Scientist: The target is UPF0102 protein SAMN02910369_01729, from Eubacteriales.

Its sequence: MENKRRLGAKWERIVADYLRDQGYVILEMNYRTRYSEIDVVAQDSRDLVFVEVKYRTTAAAGDPLESITPTKIRRIRNAALSFLRDKGYDIDNTSIRFDAVGVLGDKINHIKNAF

The starting antibody Fv: VH: EVQLVESGGGLIQPGGSLRLSCVVSGFTIRFFEMSWIRQAPGKGLEWVSVIIVKNIAAYADSVKGRFTISRDSSQNTLYLQMNSLRAEDTAVYYCARYDLGFTAWGQGTLVTVSS VL: DIQMTQSPSPLSASVGDRVTITCQASQDIRRFLNWYQQKPGKAPKLLIHDASKLQAGVPSRFSGSGSGTDFTFTISSLQPEDIATYYCQQDYTALDTFGGGTKVEIK

Backbone model:
Amino acid sequence: MENKRRLGAKWERIVADYLRDQGYVILEMNYRTRYSEIDVVAQDSRDLVFVEVKYRTTAAAGDPLESITPTKIRRIRNAALSFLRDKGYDIDNTSIRFDAVGVLGDKINHIKNAF
Amino acid sequence: EVQLVESGGGLIQPGGSLRLSCVVSGFTIRFFEMSWIRQAPGKGLEWVSVIIVKNIAAYADSVKGRFTISRDSSQNTLYLQMNSLRAEDTAVYYCARYDLGFTAWGQGTLVTVSS
Amino acid sequence: DIQMTQSPSPLSASVGDRVTITCQASQDIRRFLNWYQQKPGKAPKLLIHDASKLQAGVPSRFSGSGSGTDFTFTISSLQPEDIATYYCQQDYTALDTFGGGTKVEIK
């Protein structure tokens, strides 16, 4: 989490450009609650998509999903629930998706429905 | 109105198996973390297991390898498969919805493991 | 696993007393600490989440404080209906460990 803030707008621009090229409409970047953050909230057709971005400087760090724990999933999903409530979505009637995007330099590894 | 109703408890011999069910209403089970929490007679609360997303689950060490949490989102039902039951598994079993704490609980179902 | 140590247990007090229950985590859990009330034969009821945030409908005599490893639950003026067992619980990890409980009795 700290690493993405220190990298500033670079990963934001890379991921935003990628998602827009894939046809997504970006709704929010860096949506924060007191204890967690959603990196990107986007619309992909009917799906409201919550994106976790993992930025890496080396390939040695492995697959972006290999380190996702139940605890991290809880925090991301709690933040997503907060977003839904804050923006007035009907949780039961909203199509929701959680994606992971790995960024290594300019290379993107996008996993839909990652969790 | 949110409701959780556990069933499937009963008397079983050591080494036996039981499957607990929790039928929920007033919310969509797949959008929330769901847990089983148990309480042995006269004892405190002990967290047993959680299911989060895509069958990603965690278990207390005392039940790992013997218990399996699962859910059927089409029936809004949570399950706990309990195998190789032991006397120390005797407890009231609650299902609970996690939403920044366990905000909704069933009334529990009693499992008694005795010869 | 994060161990939660709760004290005292049990606790006897008179109506009107200030009651204090403590909970200690085996590691820094920031403010990820919840408090529950359980009356005999009933399911637990969430009173406080995020260390200090009262749930809707919970009387203001209940309060929580603390962060890191040391947490406190207080009933400012004990009422007869507050006879119950109180539990702390960490949700810093998805393993959701509970404290051992504090049974509060009226003298």
């Amino acid at each position: 989490m700290e690493n993405k803030r220190r990298l500033g707008a670079k990963w934001e621009r890379i991921v935003a450009d990628y998602l827009r090229d894939q046809g997504y409409v970006i709704l929010e970047m860096n949506y924060r609650t007191r204890y967690s953050e959603i990196d990107v909230v986007a619309q992909d057709s009917r799906d409201l998509v919550f994106v976790e971005v993992k930025y890496r400087t080396t390939a040695a760090a492995g697959d972006p999903l290999e380190s996702i724990t139940p605890t991290k999933i809880r925090r991301i999903r709690n933040a997503a629930l907060s977003f839904l409530r804050d923006k007035g979505y009907d949780i039961d009637n909203t199509s929701i998706r959680f994606d992971a995007v790995g960024v290594l330099g300019d290379k993107i590894n996008h996993i839909k429905n990652a969790f | 109105e949110v409701q959780l109703v556990e069933s499937g408890g009963g008397l079983i011999q050591p080494g036996g198996s039981l499957r607990l069910s929790c039928v929920v209403s007033g919310f969509t089970i797949r959008f929330f973390e769901m847990s089983w929490i148990r309480q042995a007679p006269g004892k405190g609360l002990e967290w047993v297991s959680v299911i989060i997303v895509k069958n990603i689950a965690a278990y207390a060490d005392s039940v790992k390898g013997r218990f399996t949490i699962s859910r059927d989102s089409s029936q809004n039902t949570l399950y706990l498969q309990m195998n190789s039951l032991r006397a120390e598994d005797t407890a009231v079993y609650y299902c609970a919805r996690y939403d920044l704490g366990f905000t909704a609980w069933g009334q529990g179902t009693l499992v008694t493991v005795s010869s | 696993d994060i161990q939660m140590t709760q004290s005292p247990s049990p606790l006897s007090a008179s109506v009107g007393d200030r009651v204090t229950i403590t909970c200690q985590a085996s590691q820094d859990i920031r403010r990820f600490l919840n408090w529950y009330q359980q009356k005999p034969g009933k399911a637990p009821k969430l009173l406080i989440h995020d260390a200090s945030k009262l749930q809707a409908g919970v009387p203001s005599r209940f309060s929580g404080s603390g962060s890191g490893t040391d947490f406190t639950f207080t009933i400012s003026s004990l009422q007869p209906e507050d006879i119950a067992t109180y539990y702390c619980q960490q949700d810093y990890t998805a393993l959701d460990t509970f404290g051992g409980g504090t049974k509060v009795e009226i003298k």

Colleague: Every structure and outcome here is a computational prediction, untested by experiment.

Scientist: So if I introduce H:D99E, numbering each chain sequentially, does predicted binding go down?

Colleague: No, it holds steady. In CDR-H3, H:D99 forms a salt bridge with the target's R85. The longer glutamate keeps that bridge and also packs against the arginine, so either acid seems to serve. The starting design remains the parent.

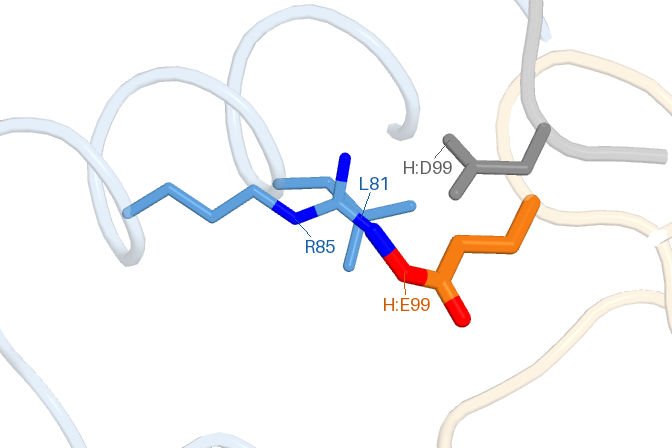
H:D99E beside L81 and R85, with the old side chain gray, the new one orange and the target's residues, written without a chain prefix, blue. The close-ups each come from a single predicted structure, whose polar contacts are dashed; the text goes by what most predictions agree on, which may be fewer bonds.

Scientist: Would the binder bind better or worse after H:Y98G with L:A94R?

Colleague: Far worse, the prediction says. In the parent, H:Y98 packs against R74, while L:A94 in CDR-L3 rests on P70 and makes a backbone hydrogen bond to T71. The variant has no reliable pose. Glycine removes a ring, and arginine brings bulk and positive charge to an arginine-rich surface. Either could be responsible, and neither is kept.

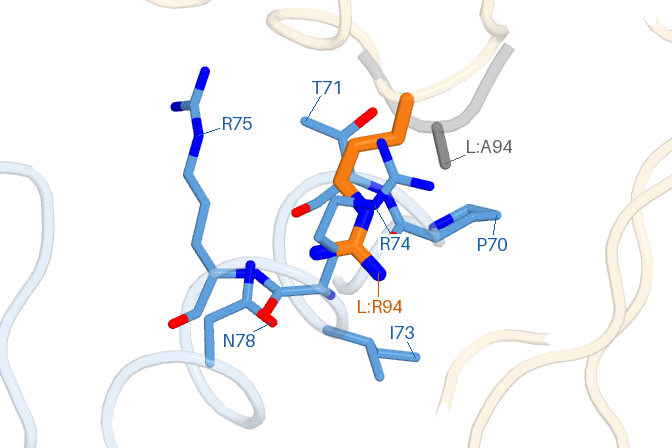
L:A94R, overlaid on the parent's pose, near P70, T71, I73, R74, R75 and N78.

Scientist: Would H:V53L leave the binder binding the target any differently from the parent?

Colleague: Yes, it is predicted to bind more strongly. H:V53 in CDR-H2 touches R77 and F115. Leucine keeps both and reaches the target's I73 and F98, probably filling this hydrophobic patch better. Elsewhere, H:E33 gains contact with R77, H:I52 with R74, and L:D91 makes a backbone hydrogen bond to R74. This becomes the parent.

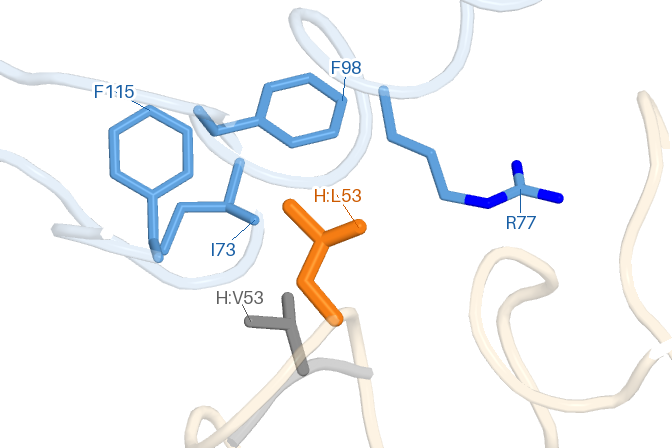
H:V53L among the target's I73, R77, F98 and F115.

Scientist: If I introduce H:D99Q, does binding go down?

Colleague: Yes, it drops in the prediction. Glutamine loses the salt bridge to R85 and only grazes L81 and I91. The hydrogen bond from H:T28 to D92 also goes, as do the contacts of H:I52 and L:D91 with R74. Since the similarly sized glutamate was tolerated, the negative charge is probably what matters. H:D99 stays.

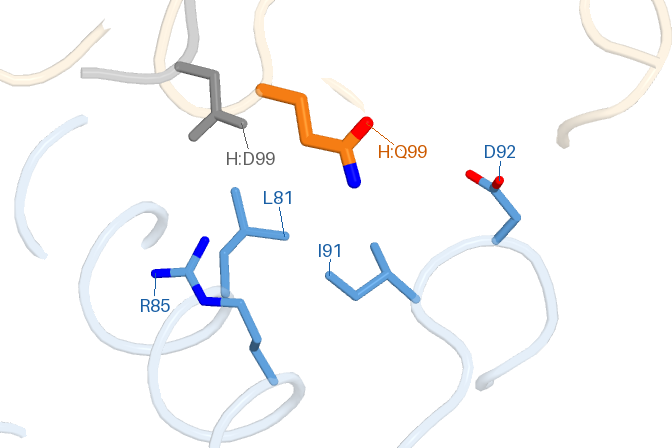
H:D99Q with the target's L81, R85, I91 and D92.

Scientist: Is binding better or worse after H:K54G together with H:L100F?

Colleague: Better, as modelled. H:K54 hydrogen-bonds to the backbone of N113 and lies against F115, whereas glycine merely brushes F115. In CDR-H3, H:L100 touches N78, and phenylalanine extends that contact to L81. The H:E33 contact with R77 and the H:I52 contact with R74 are lost. Covering more of the helix may help, as may shedding a positive charge, but the two effects can't be separated. Both substitutions carry forward.

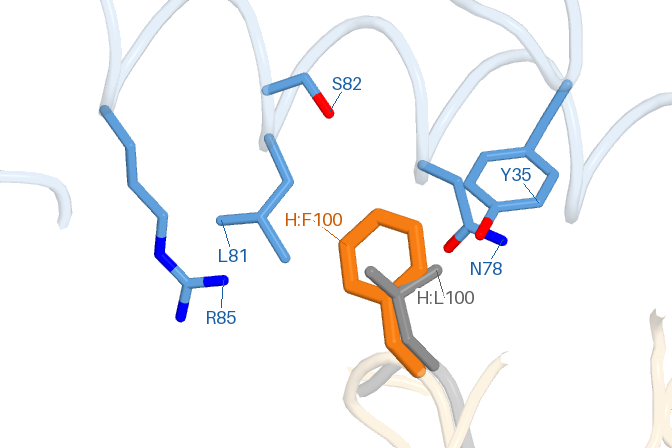
H:L100F near the target's Y35, N78, L81, S82 and R85.

Scientist: Would H:Y98F make any difference to binding?

Colleague: Essentially none is predicted. Phenylalanine preserves the packing on R74 and the backbone hydrogen bond to R77, and neighbouring H:D99 adds its own backbone bond to R77. The tyrosine's hydroxyl appears dispensable. The parent is unchanged.

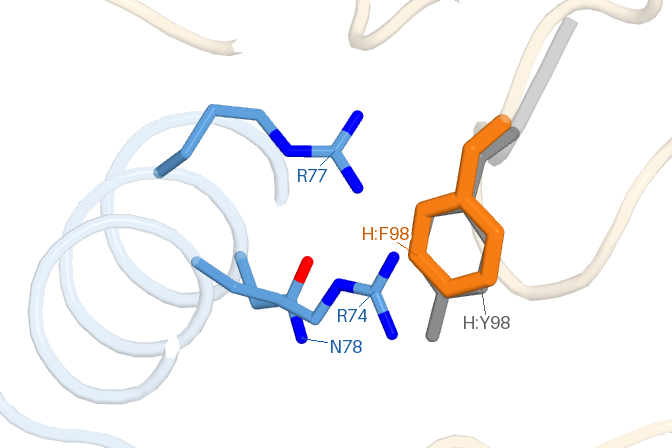
H:Y98F beside the target's R74, R77 and N78.

Scientist: So if I introduce L:Y92E, does binding fall?

Colleague: No, it is expected to hold steady. This CDR-L3 position trades a backbone hydrogen bond to R75 for a salt bridge with it. However, L:R30 now sits close to R75 too, and that repulsion may cancel the benefit. The parent keeps L:Y92.

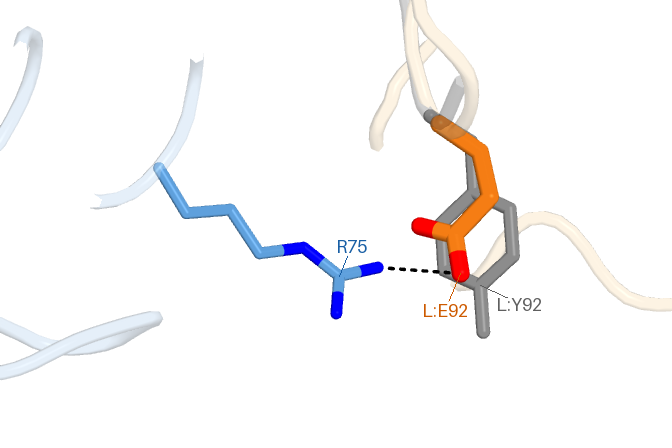
L:Y92E next to the target's R75.

Scientist: Would the binder do better or worse with H:L53M and L:F32E?

Colleague: Neither, predicted binding is similar. Methionine retains leucine's contacts with the target's R77, F98 and F115 but loses I73. In CDR-L1, glutamate lies against Y35 as L:F32 does and adds a salt bridge to R75, again with L:R30 near that arginine. The substitutions could each be neutral or could offset one another. Neither is adopted.

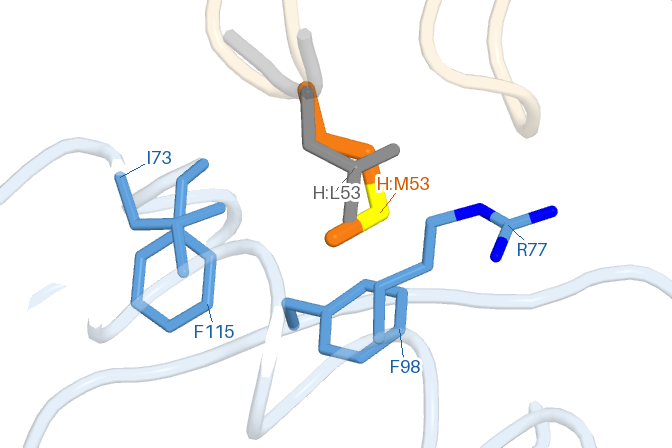
H:L53M among the target's I73, R77, F98 and F115.

Scientist: Would H:T28A, L:D91N and L:Y92Q together change how it binds?

Colleague: Yes, it is predicted to bind far more weakly, with no dependable pose. In the parent, H:T28 in CDR-H1 hydrogen-bonds to D92 through both side chain and backbone, while L:D91 and L:Y92 make backbone bonds to R74 and R75. Alanine removes a hydroxyl, asparagine a negative charge, and glutamine a ring. Glutamate was tolerated at L:92, which makes the other two likelier suspects without settling it. All three are discarded.

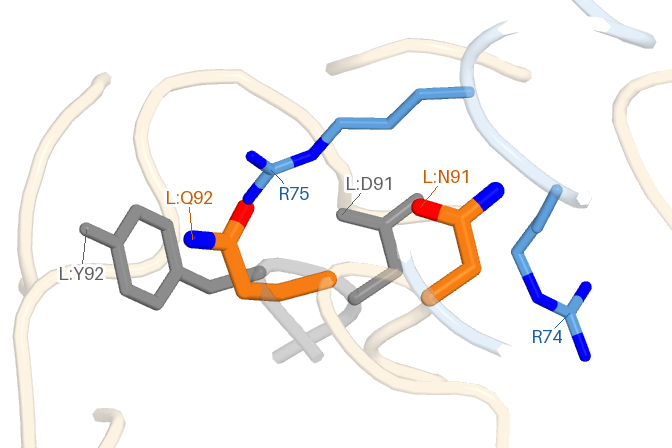
L:Y92Q and L:D91N with the target's R74 and R75.

Scientist: If I introduce H:G54W with L:D91T, does binding go down?

Colleague: Yes, the prediction drops sharply, and again no trustworthy pose emerges. H:G54 only skims F115, and tryptophan may be too bulky there. Threonine removes the charge of L:D91, whose backbone bonds to R74. Both variants that replace this aspartate fare badly, so it may matter, but it is never changed alone. The parent stands.

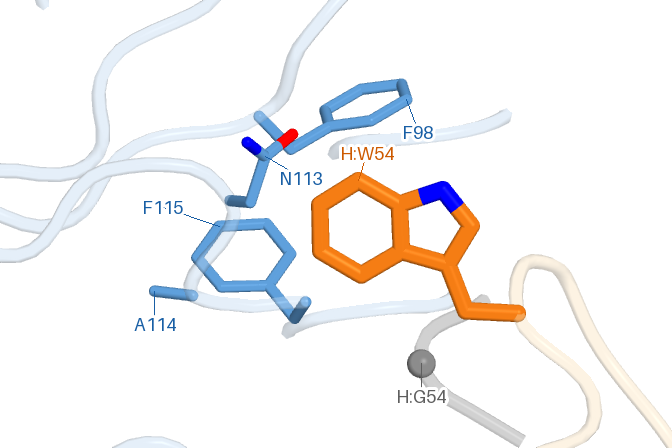
H:G54W near the target's F98, N113, A114 and F115.

Scientist: Would binding be better or worse after H:F31M, H:I52V and H:Y98F?

Colleague: Better, according to the prediction. H:F31 in CDR-H1 sits against the target's R77, L81, L84, I91, I96 and F98. Methionine keeps all of these, adds A80 and makes a backbone hydrogen bond to R77, so a flexible chain may suit this largely hydrophobic site. H:V52 touches P70 and I73 just as isoleucine does. H:F98 keeps the tyrosine's contacts and also packs on R77.

Elsewhere, H:D99 gains a backbone bond to R77 and L:Y92 settles against R75, while L:D91 loses its bond to R74. H:Y98F was neutral alone, which points toward the other substitutions or the combination. All three enter the parent.

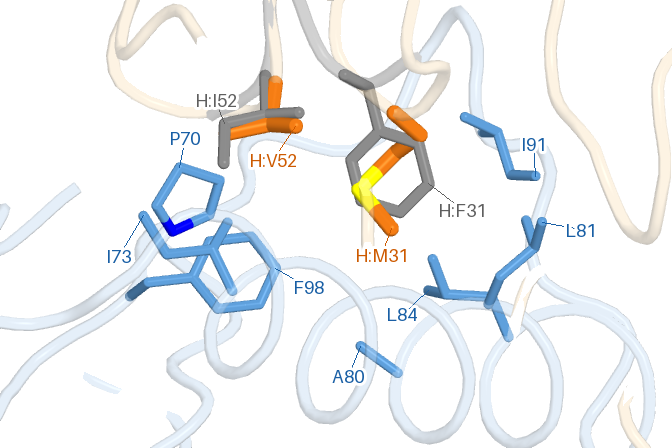
H:F31M and H:I52V with the target's P70, I73, A80, L81, L84, I91 and F98.

Scientist: Would H:A57P leave it binding any differently?

Colleague: No, much the same in the prediction. Alanine and proline alike make only glancing contact with P70, and this edge of CDR-H2 seems to accept the stiffer backbone. H:A57 stays.

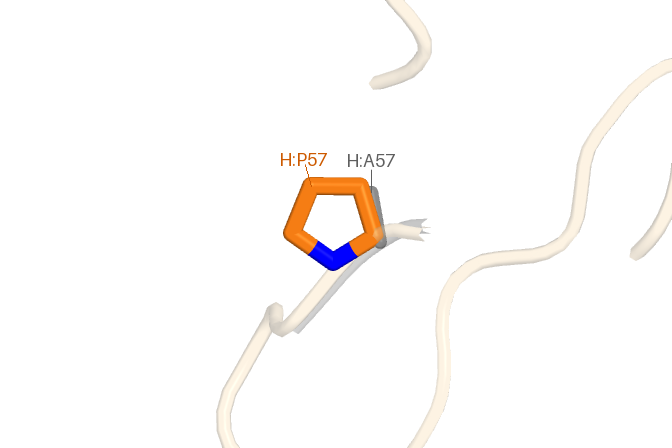
H:A57P, with no target residue close enough to be drawn.

Scientist: So if I introduce H:I56F, does binding drop?

Colleague: No, computed binding holds level. H:I56 packs on P70 and I73, while the ring keeps I73 and exchanges P70 for F115. Around Y35, H:F100 gains contact and L:R30 loses it. That looks like an even trade of packing, and the parent keeps isoleucine.

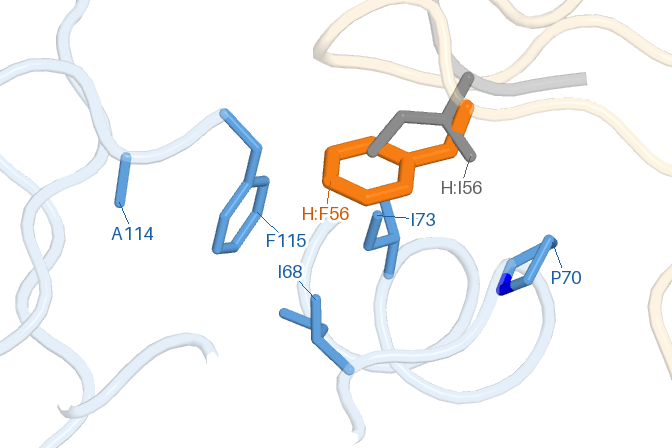
H:I56F near the target's I68, P70, I73, A114 and F115.

Scientist: Would the binder bind better or worse after H:I29F?

Colleague: Better, by prediction, although neither side chain has a steady contact with the target. Its neighbour H:R30 newly packs against the target's F98 and hydrogen-bonds to the backbone of F115. The larger residue may reshape CDR-H1 and so position that arginine, but this is an inference. The variant becomes the parent.

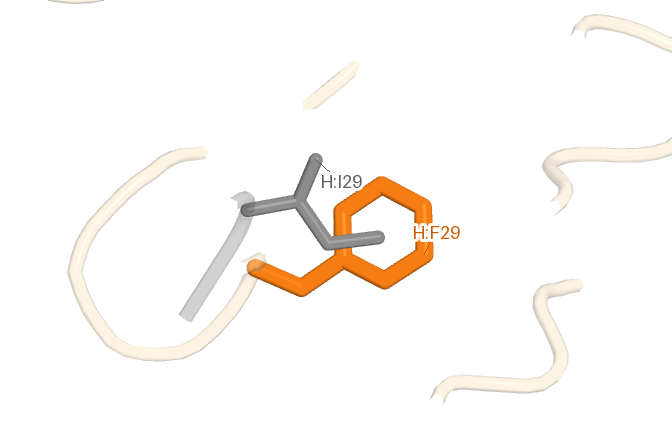
H:I29F, with no target residue near enough to show.

Scientist: Would L:Y92W bind any differently from the parent?

Colleague: No, essentially no differently as modelled. Tryptophan repeats the tyrosine's backbone hydrogen bond and packing with R75, while L:R30 loses contact with Y35. The larger ring finds no new partner, and tyrosine stays.

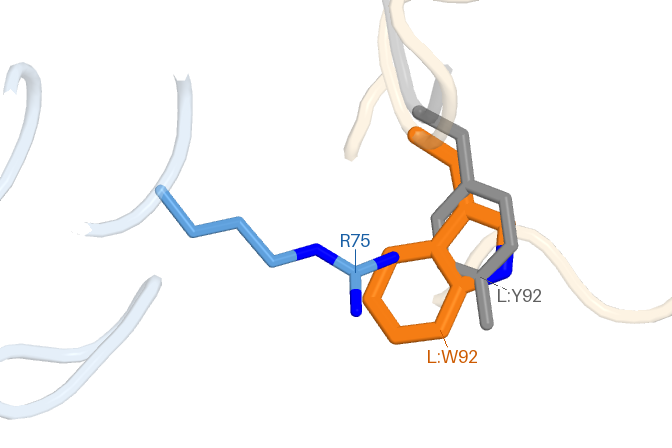
L:Y92W beside the target's R75.

Scientist: Which design comes out best overall?

Colleague: The one carrying H:I29F, H:F31M, H:I52V, H:V53L, H:K54G, H:Y98F and H:L100F, with the light chain unchanged. It is predicted to bind far better than the starting design, with a confidently modelled interface.

Its sequence: VH: EVQLVESGGGLIQPGGSLRLSCVVSGFTFRMFEMSWIRQAPGKGLEWVSVIVLGNIAAYADSVKGRFTISRDSSQNTLYLQMNSLRAEDTAVYYCARFDFGFTAWGQGTLVTVSS VL: DIQMTQSPSPLSASVGDRVTITCQASQDIRRFLNWYQQKPGKAPKLLIHDASKLQAGVPSRFSGSGSGTDFTFTISSLQPEDIATYYCQQDYTALDTFGGGTKVEIK

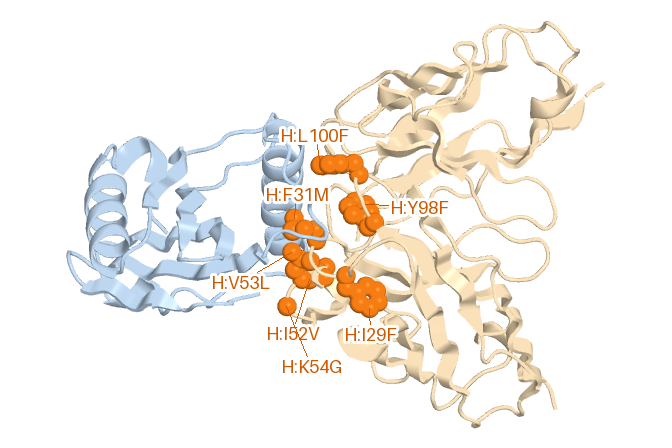
The whole final complex, with the target pale blue, the binder pale orange and side chains that differ from the start as orange spheres.

Scientist: What does this target want from a binder?

Colleague: The predictions favor hydrophobic coverage of the helical face and the adjoining strand. Leucine at H:53 reaches the target's I73, F98 and F115, and phenylalanine at H:29 appears to help indirectly through H:R30. Methionine at H:31, among A80, L81, L84, I91 and I96, and phenylalanine at H:100, over N78 and L81, also belong to improved variants, though neither is tested alone. Aliphatic residues at H:52 and H:56 cover P70 and I73, and either tyrosine or phenylalanine serves at H:98 against R74.

They also favor acids facing the target's arginines. The evidence is clearest at H:99, where aspartate or glutamate pairs with R85. H:E33 and L:D96 pair with R74, and L:D50 with R34, though these are never varied. Extra acids toward R75 bring no evident gain, nor do larger side chains at H:56 or L:92.

The clearest thing to avoid is neutralizing H:99. Be wary too of removing the H:98 ring, the H:T28 hydroxyl or the L:D91 charge, and of placing arginine at L:94 or tryptophan at H:54, although those warnings all come from combined substitutions.